Interviewer: What is the target, and where does the binder sit?

Designer: It's an anti-sigma factor antagonist from Desulfovibrio. The binder, a nanobody, sits on a largely helical surface bordered by loops. Every structure and binding effect here is a computed prediction, not an experimental finding.

Interviewer: Numbering runs sequentially along each chain, without an antibody scheme. The target is: MMSTRQIWKAEQQGSAIALSGEIDYTVTTQVRSYLLEQAGQGTGAMSLHLGELEYLDSSGLAVLIELRRVLMQAGRSLTVTAVSAQVRKIFNLTQVGQLFGV

The starting nanobody, our first reference, is: QVQLQESGGGLVQAGGSLRLSCAASGSNVRHALMGWYRQAPGKQREFVAISIDDVTLYAGSVKGRFTISRDNAKNTVYLQMNSLEPEDTAVYYCNVILGSGNYWGQGTQVTVSA

A model of the two together, with the target as the first chain:
């Protein structure tokens, strides 16, 4: 499968990883691989900043739930430090936002 | 648009089992978040289980007793409920979140007698 233009970005912001753009099912494999690789390179709590993430659908939410589970199995935690309005909406609809401290 | 039809509810004795089904139509839900929520009389609707791709999550009160699964070929999600207790008595609702859409079924009654 040929890559299309990337619609999401990740960058280090201090000790946190900031995600921006749009995360939907078309890119979740890439996002999953990136986040799990970053988790494997660190120890302790992992922080995500989602304030600039303009769109997150159910597939993207699944990646976050999986990342949290993987970290917890290693005795670590996942914290979401900020969310956009759209991301807050999906967390409220699913009632799982408290898993991430939001 | 997605339409949801739950089935499989009913009356069962404590310790028994039920399997709920939720068939989706109108769109393919392969990549949707599908879940089960329940509402007992006089209480708020509460989270029971969700499934998205290969990921599952359960409420603590049902973990180990309930299993969510899906059959993408039938566009259907299931909730296998084992070791049922009277406290599991509620209307159970299927939920699908697909893209920005949020869809609910009509609910199916589960009643667990002592």
């Amino acid at each position: 499968m040929m890559s299309t233009r990337q619609i999401w970005k990740a960058e280090q912001q201090g000790s946190a990883i900031a995600l921006s753009g749009e995360i939907d099912y078309t890119v979740t494999t890439q996002v999953r691989s990136y986040l799990l690789e970053q988790a494997g390179q660190g120890t302790g709590a992992m922080s995500l900043h989602l304030g600039e993430l303009e769109y997150l659908d159910s597939s993207g939410l699944a990646v976050l739930i999986e990342l949290r589970r993987v970290l917890m199995q290693a005795g670590r935690s996942l914290t979401v430090t900020a969310v956009s309005a759209q991301v807050r909406k999906i967390f409220n609809l699913t009632q799982v936002g408290q898993l991430f401290g939001v | 648009q997605v339409q949801l039809q739950e089935s499989g509810g009913g009356l069962v004795q404590a310790g028994g089992s039920l399997r709920l089904s939720c068939a989706a139509s109108g769109s393919n839900v392969r990549h949707a978040l599908m879940g089960w929520y329940r509402q007992a009389p006089g209480k708020q609707r509460e989270f029971v289980a969700i499934s998205i791709d290969d990921v599952t999550l359960y409420a603590g009160s049902v973990k180990g007793r309930f299993t969510i699964s899906r059959d993408n070929a039938k566009n259907t999600v299931y909730l296998q409920m084992n070791s049922l207790e009277p406290e599991d008595t509620a209307v159970y609702y299927c939920n699908v979140i697909l893209g920005s859409g949020n869809y609910w079924g009509q609910g199916t009654q589960v009643t667990v007698s002592a």

The first candidate combines Ile52Thr and Gly99Asn. The binder's Ile52, in CDR2, packs against target Ser58 and Ala62, while Gly99, in CDR3, grazes target Tyr55 and Asp57. Does the pair raise binding?

Designer: It doesn't; predicted binding falls, and no reliable pose emerges. Threonine makes a packing residue polar and asparagine restricts a flexible backbone, so either could be responsible.

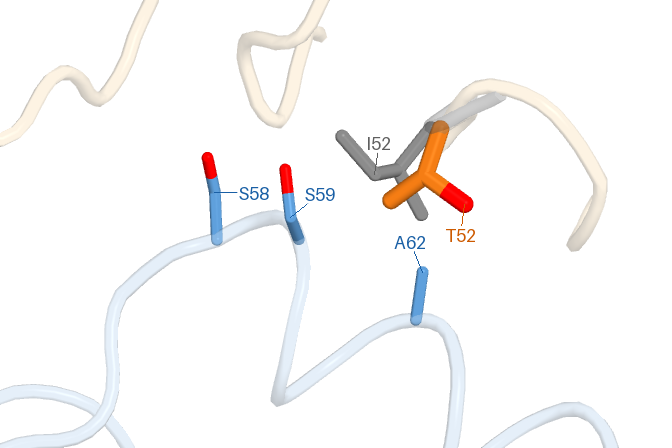
Ile52Thr overlaid on the reference pose near target Ser58 and Ala62, with the old side chain gray, the new one orange and target residues blue. The close-ups each come from a single predicted structure, whose polar contacts are dashed; the text goes by what most predictions agree on, which may be fewer bonds.

Interviewer: The binder's Ile50, in CDR2, only brushes target Val96. How does Ile50Pro alter the interaction?

Designer: The predicted interaction is diminished, and the pose is uncertain. Proline lacks a backbone NH and may disturb the strand supporting CDR2.

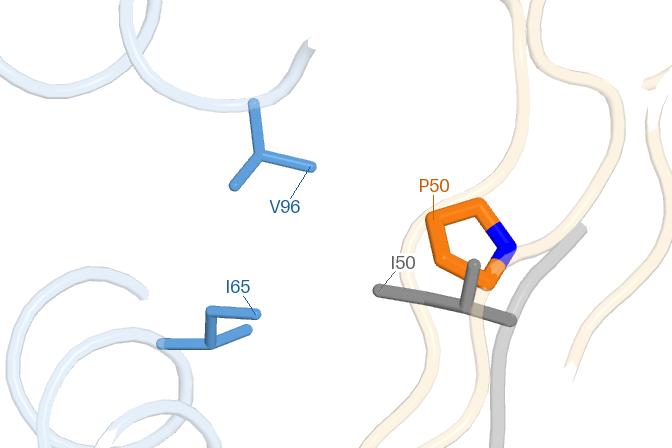
Ile50Pro near target Ile65 and Val96.

Interviewer: Back to the binder's Ile52, against target Ser58 and Ala62. Does Ile52Leu improve binding, or is it a liability?

Designer: It's a predicted liability, without a dependable pose. Leucine is equally large and greasy but branches farther from the backbone, so shape probably matters here.

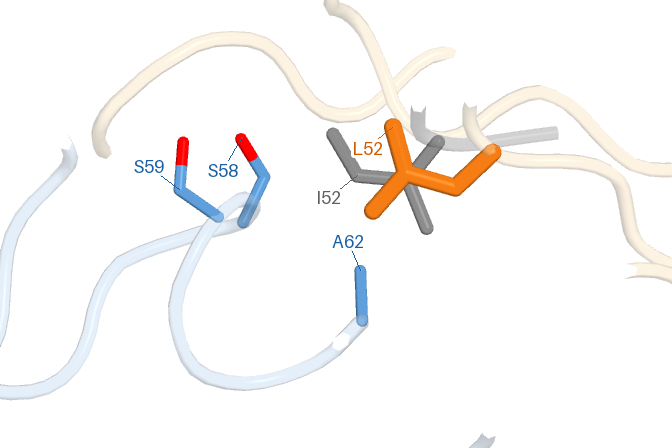
Ile52Leu near target Ser58 and Ala62.

Interviewer: Next come Leu33His, Val55Leu and Gly99Pro. Leu33, in CDR1, packs on target Ser58 and makes a backbone hydrogen bond with it. Val55, in CDR2, lies against target Ile65 and Glu66, and Gly99 skims Tyr55 and Asp57. Gain, loss, or wash?

Designer: A predicted loss, with no convincing placement. A polar ring, a longer side chain and a stiffer loop arrive together, so I can't single one out.

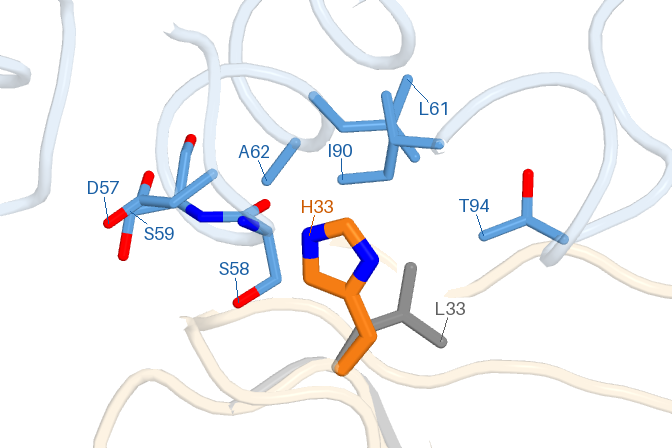
Leu33His overlaid on the reference pose near target Ser58, Leu61 and Ala62.

Interviewer: The binder's Leu57, in CDR2, packs on target Leu99, and Ile97, in CDR3, has a backbone hydrogen bond with target Ser58. Would dropping Leu57Ile with Ile97Val mean missing a better binder?

Designer: No, drop it; predicted binding declines and the pose is unresolved. Both substitutions are conservative, but altered branching or shorter reach could spoil a close fit.

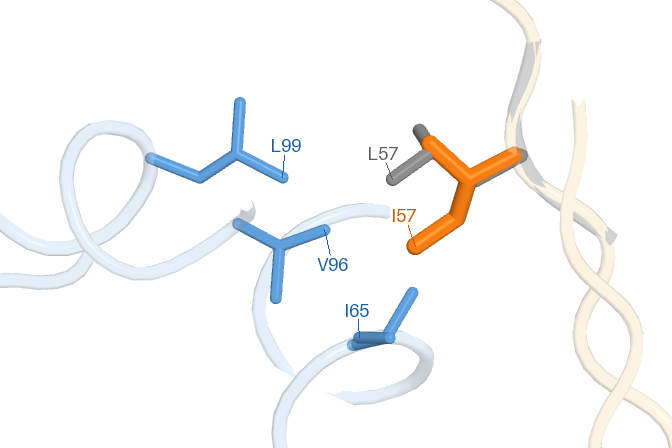
Leu57Ile overlaid on the reference pose near target Ile65, Val96 and Leu99.

Interviewer: Evaluate Ile50Val with Leu57Ala. Ile50 lightly touches target Val96, and Leu57 rests on target Leu99.

Designer: Predicted affinity decreases, and no pose is trustworthy. Both remove hydrophobic bulk. Alanine removes more, though its effect isn't isolated.

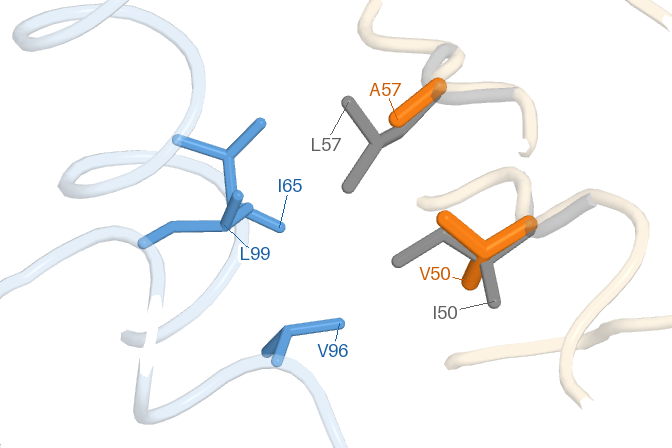
Leu57Ala and Ile50Val overlaid on the reference pose near target Ile65, Val96 and Leu99.

Interviewer: The binder's Val55 packs against target Ile65 and Glu66. Does Val55Arg raise binding?

Designer: It does in the prediction, and this becomes the reference. Arg55 packs on target Ala62 and Glu66 and forms a salt bridge with Glu66. That pairing apparently outweighs having the target's positive Arg32 close by.

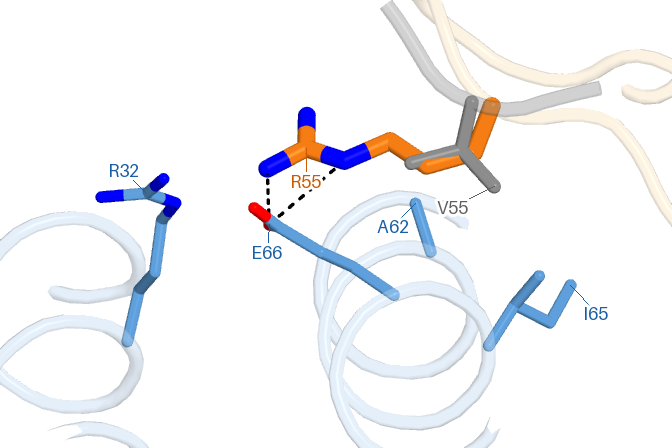
Val55Arg near target Arg32, Ala62, Ile65 and Glu66.

Interviewer: Now Thr56Pro, Leu57Ile and Tyr58Asn, all in CDR2. Thr56 grazes target Ile65 and Arg69, Leu57 packs on target Ile65, Val96 and Leu99, and Tyr58 brushes Leu99. How does the interaction change?

Designer: It's greatly diminished in the model, with no credible pose. Leu57 has the most packing to lose, but the proline or the missing aromatic ring could also matter.

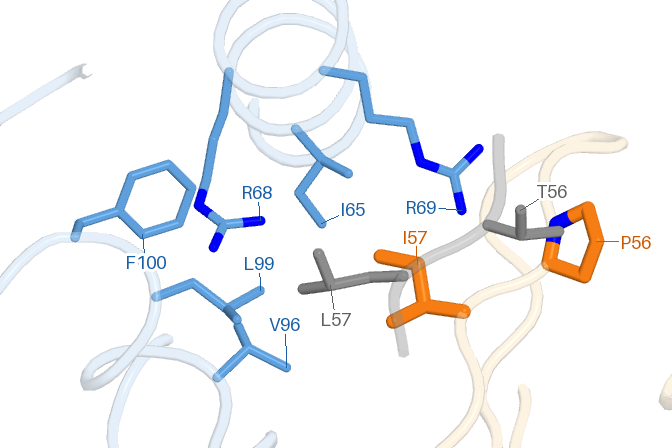
Leu57Ile and Thr56Pro near target Ile65, Arg69, Val96 and Leu99.

Interviewer: Take Asp53Ser, Tyr58Ile and Ile97Tyr. The old contacts are all faint: Asp53, in CDR2, with target Ser59 and Ala62, Tyr58 with target Leu99, and Ile97 with target Leu93 and Thr94. Improvement or liability?

Designer: A large predicted liability, and the binder finds no settled position. Tyrosine might crowd position 97, but such light contacts don't explain the drop.

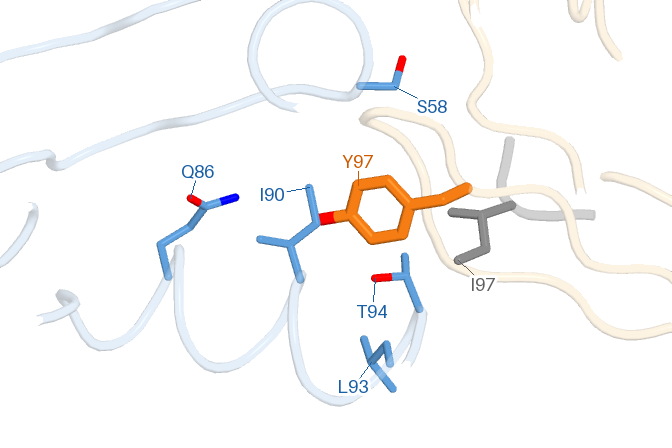
Ile97Tyr near target Ile90, Leu93 and Thr94.

Interviewer: Arg55Val removes the salt bridge to target Glu66. It comes with two CDR3 substitutions: Leu98Glu, at a residue with no steady contact, and Asn102Ala, at one grazing target Leu93. Gain, loss, or wash?

Designer: A predicted gain, and all three carry forward. Val55 packs on target Ala62 and Ile65, Ala102 packs on Leu93, and Glu98 makes no lasting contact. The binder's Asp53 also gains a hydrogen bond to target Ser59, and Ile97 packs on Thr94. Since valine merely restores the starting residue, the benefit probably comes from the CDR3 pair, perhaps by seating that loop better.

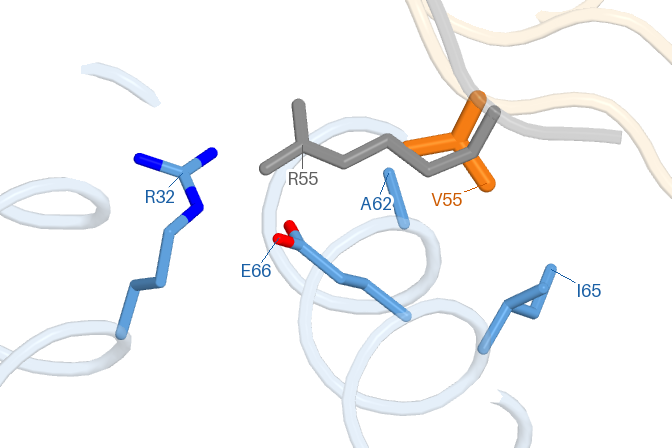
Arg55Val near target Ala62, Ile65 and Glu66.

Interviewer: Ile52 now packs on target Ser58, Leu61 and Ala62, and Ser100, in CDR3, just reaches target Lys89. If I drop Ile52Leu with Ser100His, do I miss a better binder?

Designer: No; predicted binding declines sharply, leaving no reliable pose. That agrees with leucine's earlier result at 52, although histidine may contribute.

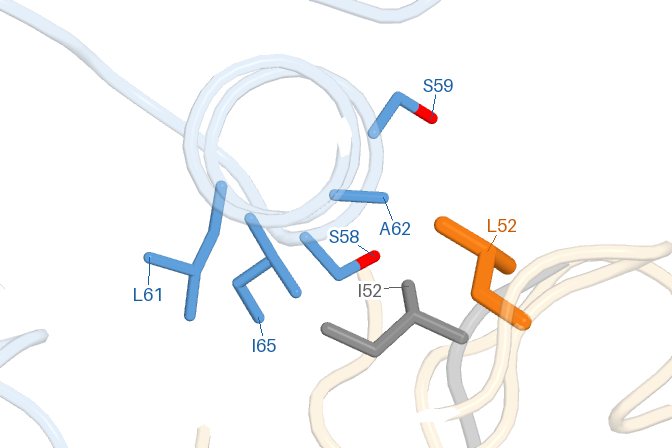
Ile52Leu near target Ser58, Leu61 and Ala62.

Interviewer: Evaluate Ile52Val with Val55Asn. Ile52 has those same contacts, and Val55 lies against target Ala62 and Ile65.

Designer: Predicted affinity increases, making this the reference. Val52 packs on target Ala62 and Ile65, while Asn55 packs on Glu66 and hydrogen-bonds to Arg69. The binder's Gly99 gains backbone hydrogen bonds with target Ser58, though Asp53 loses its bond to Ser59. Valine keeps isoleucine's early branching without threonine's hydroxyl, and asparagine suits charged neighbors. Either or both may help.

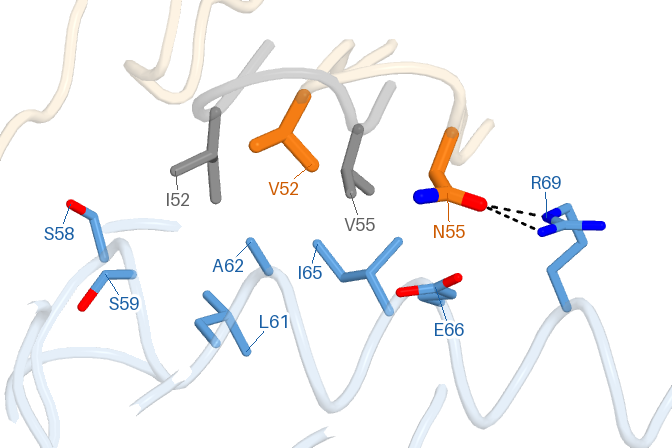
Ile52Val and Val55Asn near target Ala62, Ile65, Glu66 and Arg69.

Interviewer: The binder's Ile97 packs on target Leu93 and Thr94. Does Ile97Glu raise binding?

Designer: It doesn't; predicted binding drops steeply, and the pose becomes uncertain. Burying a carboxylate against this mostly nonpolar patch is probably costly.

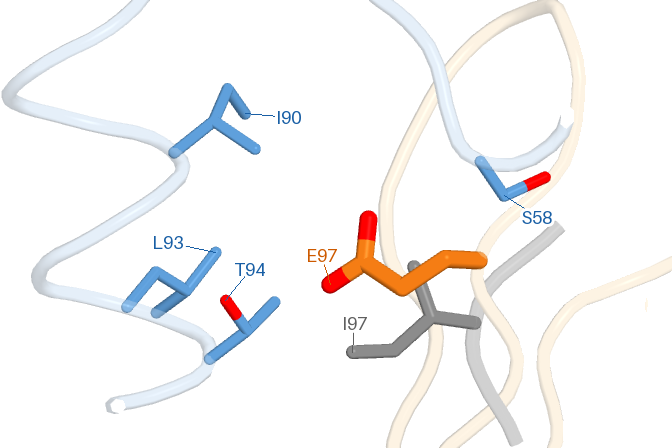
Ile97Glu near target Ile90, Leu93 and Thr94.

Interviewer: What about Ile97Tyr with Gly99Pro? Ile97 sits on that same patch, and Gly99 hydrogen-bonds through its backbone to target Ser58. How is the interaction altered?

Designer: It's predicted to be greatly diminished. Tyr97 keeps the packing and hydrogen-bonds to the backbone of target Leu93, but Pro99 has no steady contact. The binder's Ile50 and Asn55 gain packing on target Ile65, while Asn55 loses its Arg69 bond and Ala102 leaves Leu93. Losing the Ser58 bonds is a plausible cause, though tyrosine may share the blame.

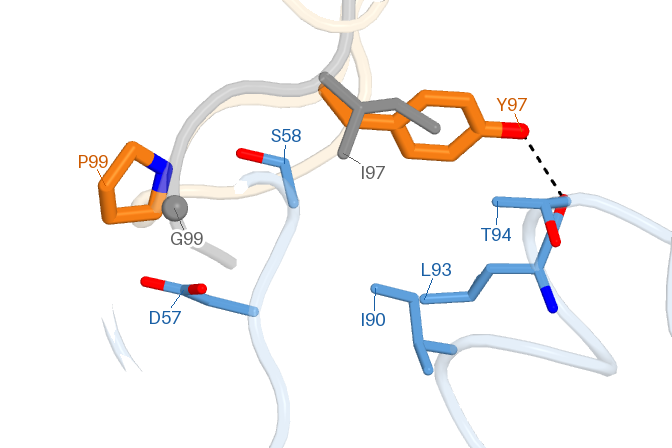
Ile97Tyr and Gly99Pro near target Ser58, Leu93 and Thr94.

Interviewer: The binder's Ser100 now skims target Tyr55 and Asp57. Is Ser100Val an improvement or a liability?

Designer: It improves predicted binding and joins the reference. Val100 packs against both residues, probably because its methyl groups offer the tyrosine ring more nonpolar surface than serine does.

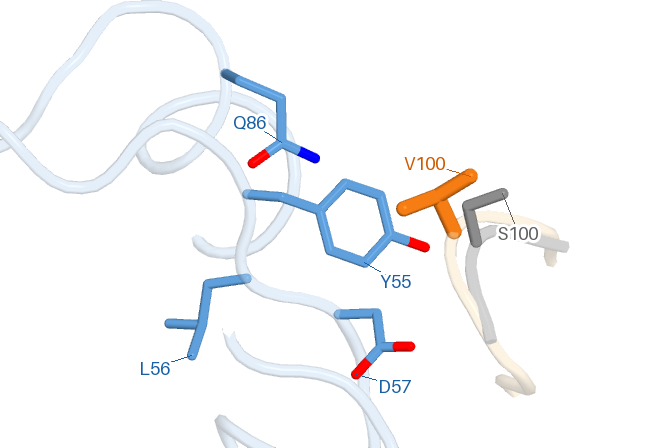
Ser100Val near target Tyr55 and Asp57.

Interviewer: The binder's Met34, in CDR1, has no steady target contact. Quick check on Met34Arg: gain, loss, or wash?

Designer: A predicted gain, so it carries forward. Arg34 makes no steady contact either, and the binder's framework Phe47 loses a backbone hydrogen bond to target Gln95. The contacts don't explain this result.

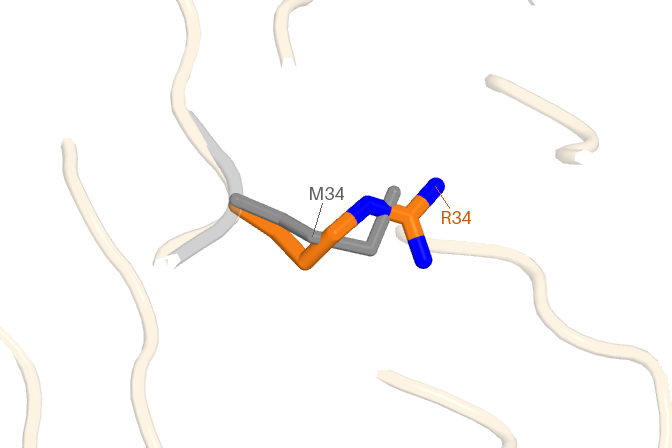
Met34Arg, with no target residue close enough to draw.

Interviewer: I'm tempted to drop Ile97Leu, which changes the residue packed on target Leu93 and Thr94. Would I miss a better binder?

Designer: No; predicted binding declines. Leu97 shifts to target Ser58, packing there and making a backbone hydrogen bond. The binder's Phe47 trades packing on target Gln95 for a backbone bond, and Val100 gains contact with Ile90, but Asn55 and Leu57 lose packing on target Arg69 and Arg68, respectively. Isoleucine's shape seems to seat the whole interface better.

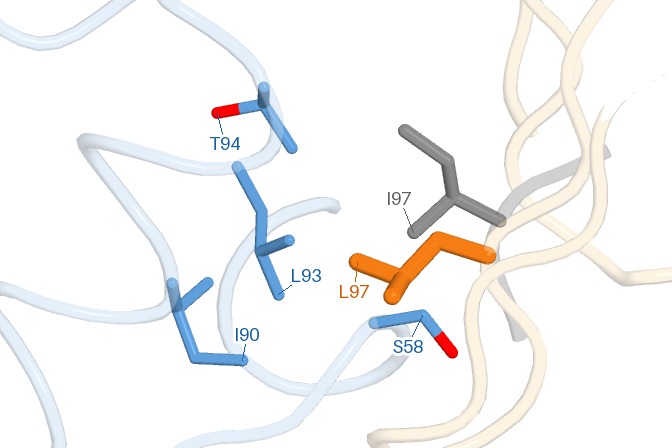
Ile97Leu near target Ser58, Leu93 and Thr94.

Interviewer: The binder's Glu98 only grazes target Ser58. Evaluate Glu98Tyr.

Designer: There's no discernible effect on predicted affinity, so glutamate stays. Tyrosine makes the same faint contact, suggesting this side chain contributes little directly.

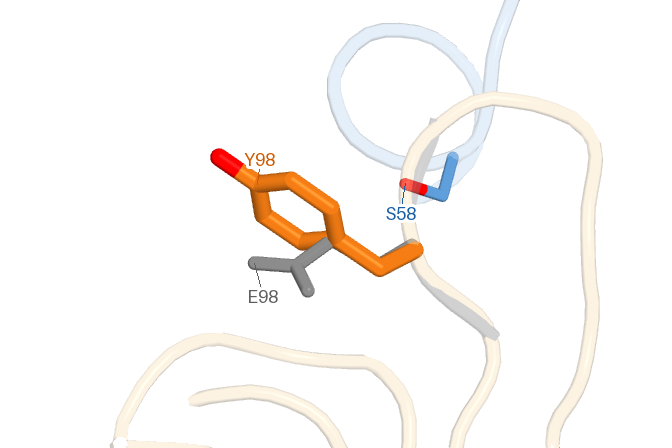
Glu98Tyr near target Ser58.

Interviewer: The binder's Ile50 lightly touches target Ile65, Thr94 and Val96. Does Ile50Leu raise binding?

Designer: It doesn't; predicted binding is about flat, and isoleucine stays. Leu50 brushes only Val96. This loosely packed position seems to accept either shape, although proline fares poorly.

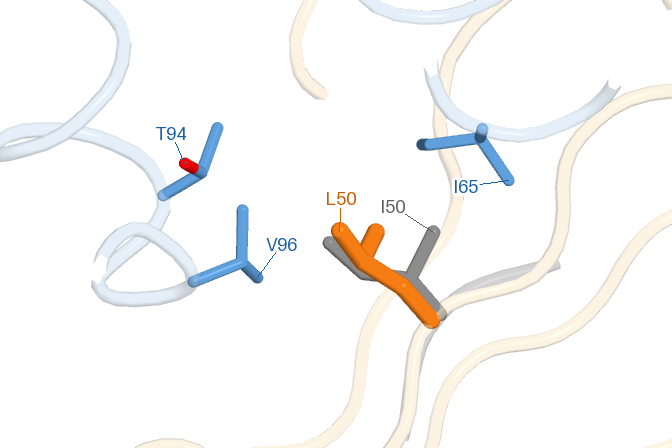
Ile50Leu near target Ile65, Thr94 and Val96.

Interviewer: Which design is best overall?

Designer: The one carrying Met34Arg, Ile52Val, Val55Asn, Leu98Glu, Ser100Val and Asn102Ala. It has a confidently modelled interface and is predicted to bind far better than the start. Its sequence is: QVQLQESGGGLVQAGGSLRLSCAASGSNVRHALRGWYRQAPGKQREFVAISVDDNTLYAGSVKGRFTISRDNAKNTVYLQMNSLEPEDTAVYYCNVIEGVGAYWGQGTQVTVSA

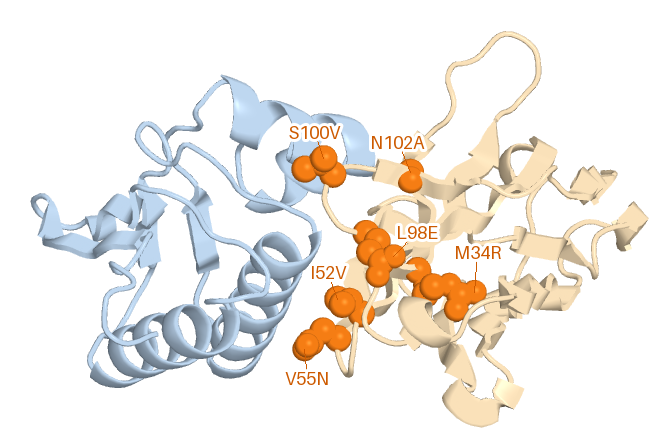
The final complex, with the target pale blue, the binder pale orange and side chains that differ from the start as orange spheres.

Interviewer: So what does this target want from a binder?

Designer: The predictions favor well-fitted hydrophobic side chains against its helices: Val52 on target Ala62 and Ile65, Leu57 on Ile65, Arg68, Val96 and Leu99, and Ile97 on Leu93 and Thr94. Nonpolar Val100 suits the target's Tyr55 loop. Binder position 55 accepts valine, but can exploit the charged edge, with arginine reaching target Glu66 or asparagine reaching Arg69.

Target Ser58 meets the binder's Leu33 and the backbone of Gly99. The binder's framework Tyr37, Arg45 and Phe47 hold the region around target Thr94 and Gln95, though no candidate varies them.

The predictions argue against leucine at binder positions 52 and 97, glutamate at 97 and proline at 50. Replacing Leu57 or Gly99 also looks risky, although that evidence comes only from combined substitutions.